The target is a nucleotidyltransferase domain-containing protein from Micrococcaceae: MIQAAKGTDLFIEFLSQRIGLWPLSPLQVTLFGSAARGDMGNRSDIDLLFIIPDGASDDLYERIADLAVEAYGLTGNDVRPMTYEAAEVHVAPIFDSITSEGIHVYGDEGWLRRRLAGKTAA

The starting binder is a nanobody, numbered sequentially along its chain, as is the target: QVQLQESGGGLVQAGGSLRLSCAVSGITVSDYDVYWYRQAPGKQRELVAIIKSNGGTYYADSAKGRFTISRDNTKNTVYLQMDNLKPEDTAVYYCNAQDPPDNYWGQGTQVTVSS

The site spans helix and strand. The target helix bearing Asp58, Tyr61, Glu62, Ala65 and Val69 meets the nanobody's CDR2 loop and framework, while the strand around Pro81 and Met82, together with nearby Ile94, meets CDR3. All structures and outcomes here are computed rather than measured, so every binding effect is a prediction. Each mutant is made from the working design, the best one up to that point.

The first mutant is I50R+P100R. Binder Ile50 rests on target Tyr61, and binder Pro100 on target Met82, Tyr84 and Ile94. Engagement with the target likely fades sharply. No reliable pose emerges, so the cause is uncertain, but both replacements put a long, charged side chain where a compact one meets a largely nonpolar surface.

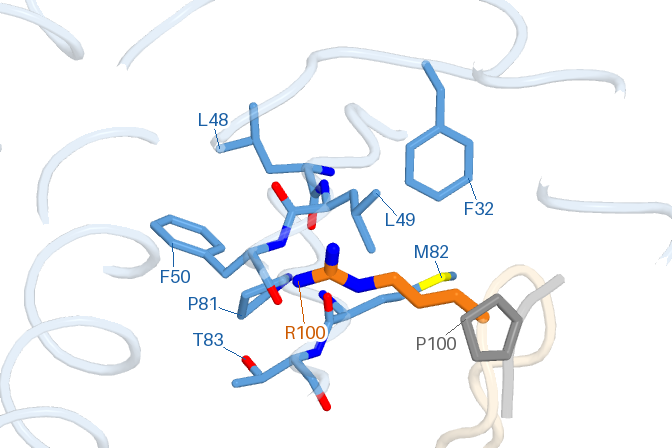
P100R is laid onto the earlier pose, with the old side chain gray, the new one orange, and target residues including Phe32, Pro81 and Met82 blue. Only one of the repeated predictions is pictured each time, with dashes for its possible hydrogen bonds; the text counts only contacts that most of the models share.

In K52L+N103W, the binder gives up Lys52, which hydrogen-bonds to target Tyr61 and the Thr83 backbone and pairs with Glu88, and its Asn103, which grazes target Arg80 and Met82. The mutant is expected to fall far short of the working design. It cannot be placed confidently. Leucine cannot supply lysine's polar bonds and tryptophan may be too bulky, so either could be responsible.

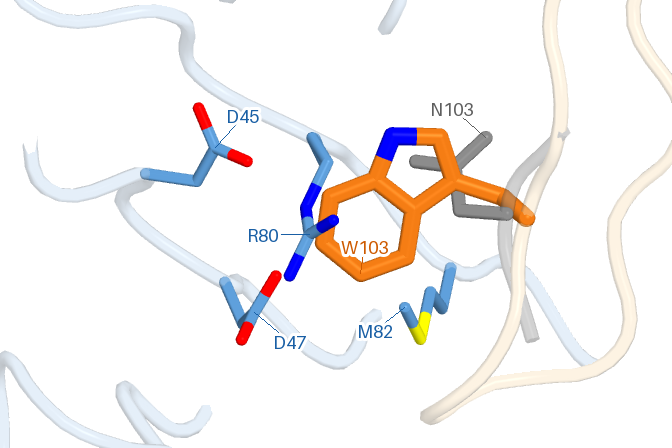
N103W is laid onto the earlier pose beside target Asp45, Asp47, Arg80 and Met82.

Y58H replaces a CDR2 tyrosine that lies against target Asp58 and Tyr61 and hydrogen-bonds to Glu85. By the model's reckoning, the mutant is a stronger binder, and it becomes the working design. Histidine keeps the packing on target Tyr61 and bonds to Asp58 instead of Glu85. A smaller ring with a donor nitrogen apparently suits this pairing of aromatic and acidic neighbors.

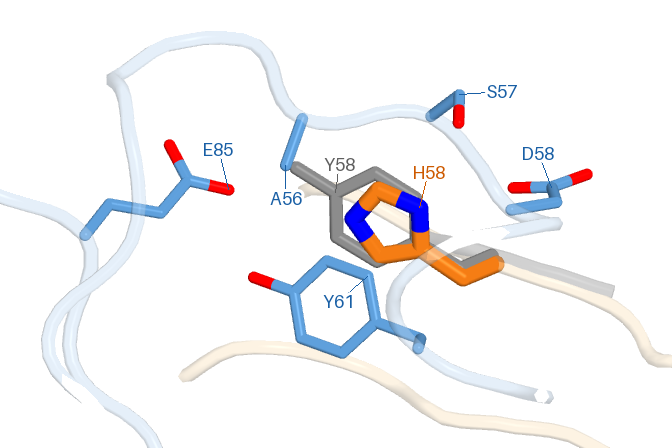
Y58H is shown with target Asp58, Tyr61 and Glu85.

Y35L+H58I removes that histidine along with binder Tyr35, which brushes target Thr83. The computed outcome is strongly negative for binding. Binder Leu35 finds no steady partner, and Ile58 touches target Asp58 and Tyr61 without a hydrogen bond. Losing that bond may contribute, although the binder's Tyr59 backbone gains one to the same aspartate.

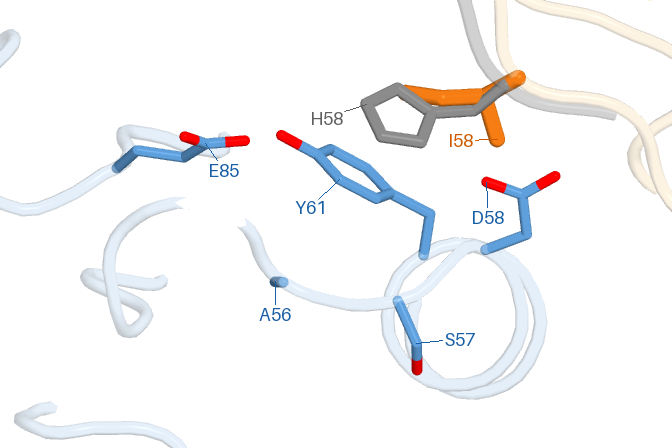
H58I is shown with target Asp58, Tyr61 and Glu85.

I50Y+Q98Y puts tyrosines in place of binder Ile50, on target Tyr61, and binder Gln98, at the edge of target Pro81 and Met82. Engagement likely weakens greatly. The model settles on no dependable pose; crowding by one or both rings is a possible cause.

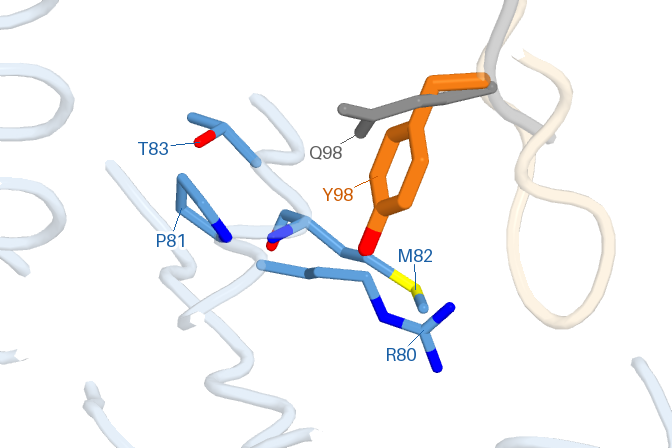
Q98Y is laid onto the earlier pose along target Arg80 to Thr83.

P101F+D102R alters CDR3, where Pro101 touches target Ile94 and binder Asp102 has no stable contact. The mutant is expected to surpass the working design by a wide margin, and both replacements are kept. Binder Phe101 still meets target Ile94, while the backbone at binder positions 99, 101 and 102 now hydrogen-bonds to target Arg80. Binder Gln98 also settles against that arginine, and the Tyr59 backbone bonds to target Asp58. Removing proline may let the loop present its backbone better, though neither replacement is tested alone.

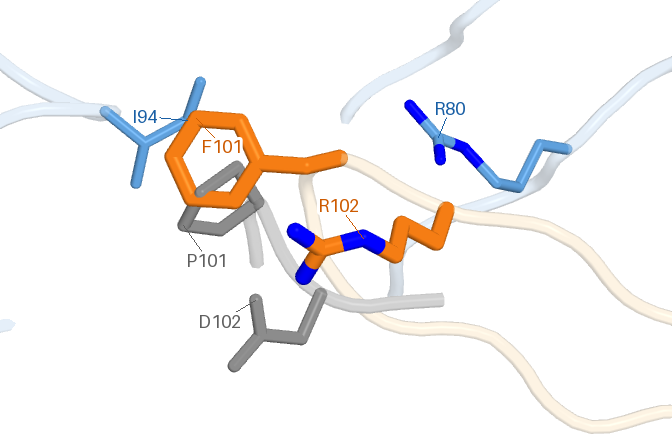
P101F+D102R is shown with target Arg80 and Ile94.

In Y35H+Q98R, the outgoing tyrosine skims target Pro81 and Thr83, and the glutamine leans on target Arg80. The model rates this mutant about as good a binder as the working design, which stays. Binder His35 makes no lasting contact, while Arg98 bonds to the target's Pro81 backbone and touches Met82. Several CDR3 backbone bonds to target Arg80 disappear, perhaps canceling the gain.

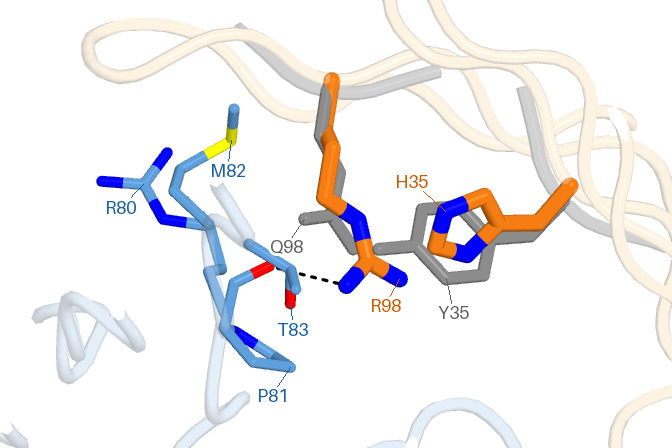
Y35H+Q98R is shown along target Arg80 to Thr83.

Y59M changes a binder residue whose backbone bonds to target Asp58. The computed outcome is essentially flat for binding, and the replacement is not kept. Methionine makes the same backbone bond, suggesting that this side chain matters little.

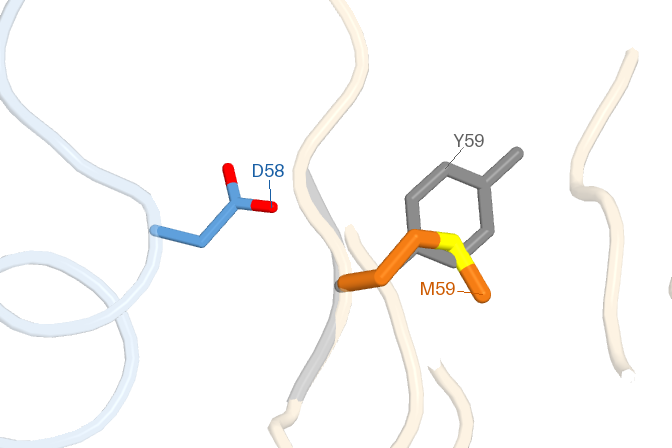
Y59M is shown with target Asp58.

F101I+N103D replaces binder Phe101, on target Ileu94's nonpolar side chain, and binder Asn103, which now hydrogen-bonds to target Asp45 and Asp78 and lies against Arg80. Engagement likely fades. Binder Ile101 keeps its backbone bond but misses target Ile94, and binder Trp105 loses a bond to target Asp78. The new aspartate sits close to that same acid, making repulsion a plausible cause.

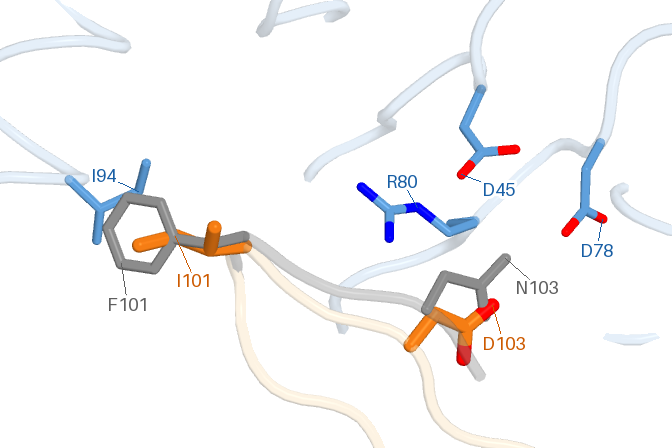
F101I+N103D is shown with target Asp45, Asp78, Arg80 and Ile94.

D33M+R102Q exchanges binder Asp33, which just reaches target Thr83, and binder Arg102, whose backbone bonds to target Arg80. The mutant is expected roughly to equal the working design and is set aside. Methionine reaches target Tyr61, glutamine preserves the backbone bond, and binder Lys52 trades its bond to target Thr83 for links to Tyr61 and Glu85. The added contacts bring no evident benefit.

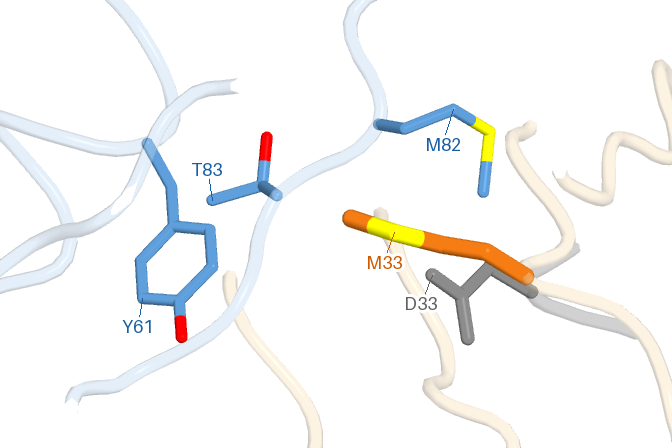
D33M is shown with target Tyr61, Met82 and Thr83.

Q98I+N103M replaces two binder amides that rest on target Arg80, with Asn103 also bonding to target Asp45 and Asp78. By the model's reckoning this is a stronger binder, and it becomes the working design. Isoleucine covers target Arg80, Pro81 and Met82, methionine lies across target Asp45, Asp78, Val79 and Arg80, and binder Tyr37 gains contact with target Val69. Broader packing seems to outweigh the lost hydrogen bonds, which water may readily replace.

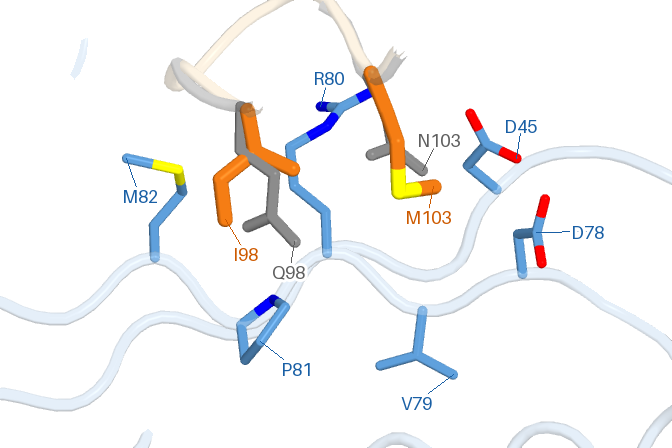
Q98I+N103M is shown with target Asp45 and Asp78 to Met82.

H58Y+I98F restores tyrosine where the binder's histidine bonds to target Asp58, and enlarges the isoleucine lying on target Arg80 to Met82. The computed outcome is heavily negative for binding. No trustworthy pose results. The reversal undoes an earlier gain, and phenylalanine, like tyrosine before it, may fit poorly at binder position 98.

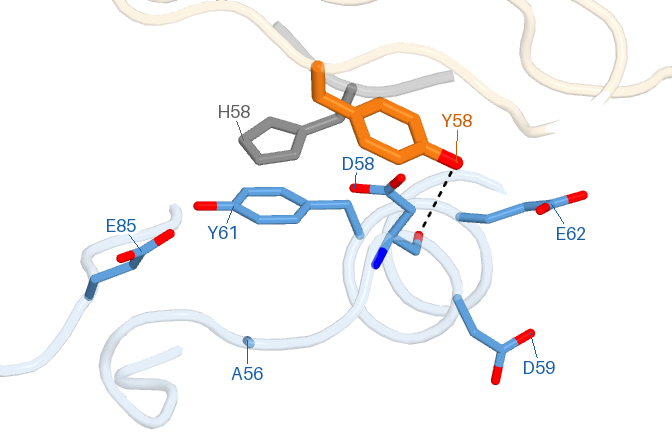
H58Y is shown with target Asp58, Tyr61, Glu62 and Glu85.

H58T changes only the histidine that meets target Asp58 and Tyr61. Engagement likely drops steeply. Threonine touches both but makes no hydrogen bond, perhaps because its hydroxyl lacks the reach. The binder's Tyr59 backbone bond also goes, and binder Asp61 comes near the like-charged target Glu62, suggesting that histidine helps position this whole segment.

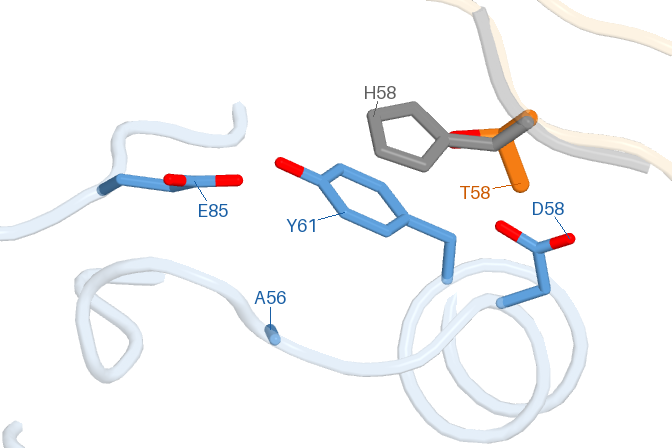
H58T is shown with target Ala56, Asp58, Tyr61 and Glu85.

F101R+R102E replaces binder Phe101, which contacts target Ile94 and Arg80, and binder Arg102, now only grazing target Arg80. The mutant is expected to bind about as well as the working design and is not adopted. Binder Arg101 loses the packing but keeps the backbone bond, while Glu102 remains peripheral. This tolerance suggests that the earlier gain here owes more to the backbone than to either side chain.

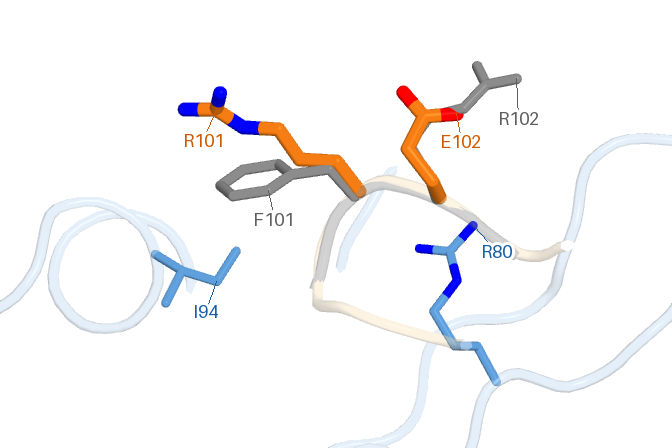
F101R+R102E is shown with target Arg80 and Ile94.

Y35W+D99G alters two lightly engaged binder residues, the tyrosine near target Ala65, Pro81 and Thr83 and the aspartate near target Arg80 and Met82. The model finds binding about equal, so the working design stands. Tryptophan packs against the tyrosine's neighbors, glycine's backbone bonds to target Arg80, and binder Arg45 pairs with target Asp78. However, binder Ile98 and Pro100 lose their packing on target Met82, which may offset these gains.

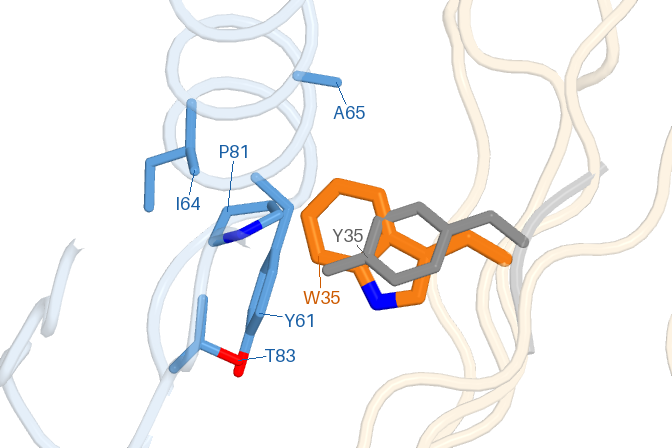
Y35W is shown with target Ala65, Pro81 and Thr83.

D33Q+H58F replaces binder Asp33, on the fringe of target Met82 and Thr83, and the histidine bonded to target Asp58. The computed effect on binding is large and negative. Glutamine bonds to the target's Thr83 backbone, while phenylalanine only packs against target Asp58 and Tyr61, and binder Asp61 again approaches target Glu62. A ring without a donor appears insufficient, though the glutamine's share is unknown.

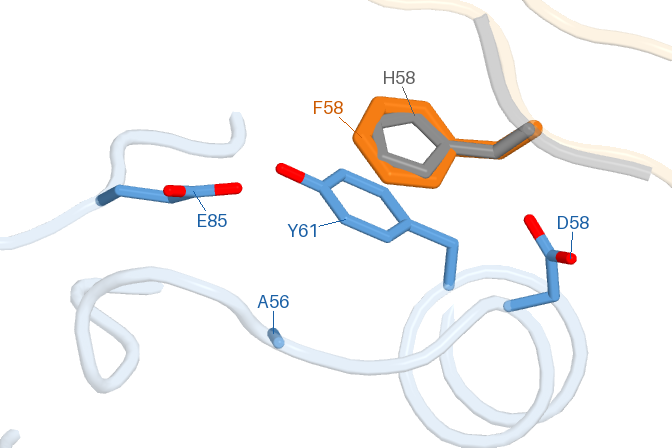
H58F is shown with target Ala56, Asp58, Tyr61 and Glu85.

Y35H+P100K changes the binder's loosely engaged Tyr35 and its Pro100, which sits on target Met82 and Ile94 and makes a backbone bond to Arg80. Engagement likely declines. Histidine has no steady partner; lysine keeps proline's contacts and adds target Tyr84. Yet binder Tyr59 and Phe101 lose backbone bonds and Ile98 slips off target Met82, so proline's rigidity may help hold the loop in place.

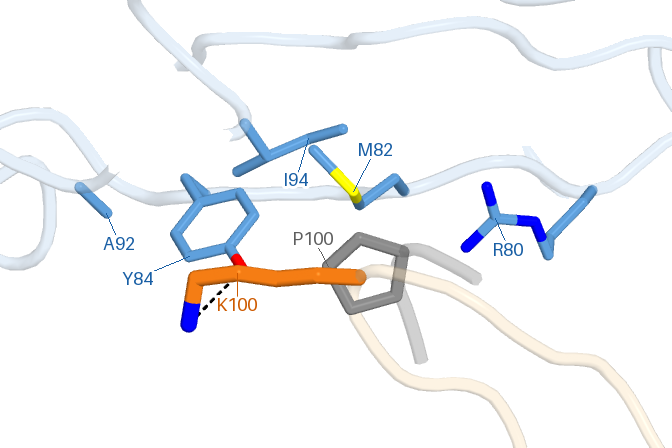
P100K is shown with target Arg80, Met82, Tyr84 and Ile94.

M103D replaces the binder methionine spanning target Asp45, Asp78, Val79 and Arg80. The mutant is expected to fall short of the working design. Aspartate retains only the packing on target Arg80 and faces both acids, while binder Tyr37 leaves target Val69. Repulsion and reduced packing probably act together.

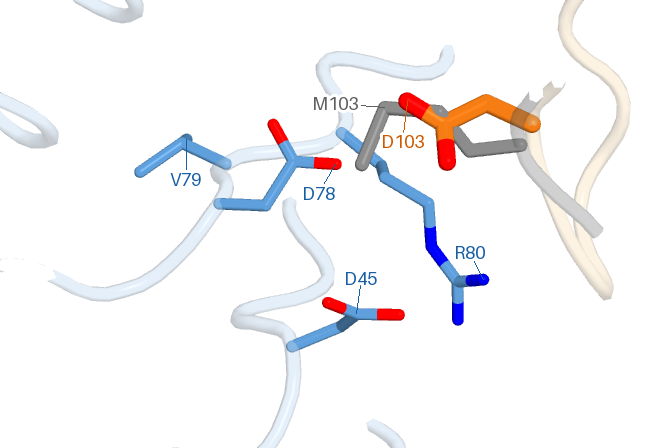
M103D is shown with target Asp45, Asp78, Val79 and Arg80.

The best design overall carries Y58H+Q98I+P101F+D102R+N103M and is predicted, with a confident interface, to bind far better than the start: QVQLQESGGGLVQAGGSLRLSCAVSGITVSDYDVYWYRQAPGKQRELVAIIKSNGGTHYADSAKGRFTISRDNTKNTVYLQMDNLKPEDTAVYYCNAIDPFRMYWGQGTQVTVSS

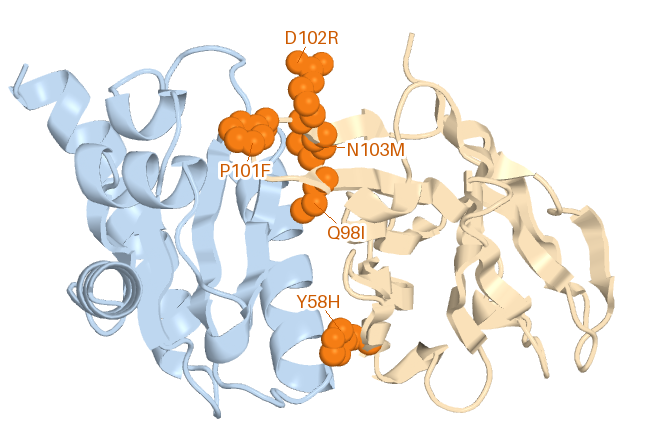
The whole complex is shown with the target pale blue, the binder pale orange, and side chains that differ from the start as orange spheres.

The predictions favor a binder that holds both parts of this site. At the helix, they favor histidine at binder position 58, bonding to target Asp58 while resting on Tyr61; every mutant that replaces it is predicted to bind far worse. Around it, binder Ile50 covers target Tyr61, and binder Lys52 and Lys64 pair with target Glu88 and Asp58, respectively.

At the strand, they favor a CDR3 whose backbone bonds to target Arg80, with proline at binder position 100 against target Met82 and Ile94, and nonaromatic, hydrophobic side chains at 98 and 103, as in the isoleucine and methionine pair. Binder positions 59, 101 and 102 tolerate quite different side chains. The predictions argue against an acid at 103 and, less certainly because the evidence comes from paired replacements, against aromatic rings at 98 and long, basic side chains at 100. Extra contacts at the periphery offer little predicted benefit when they displace those at the center.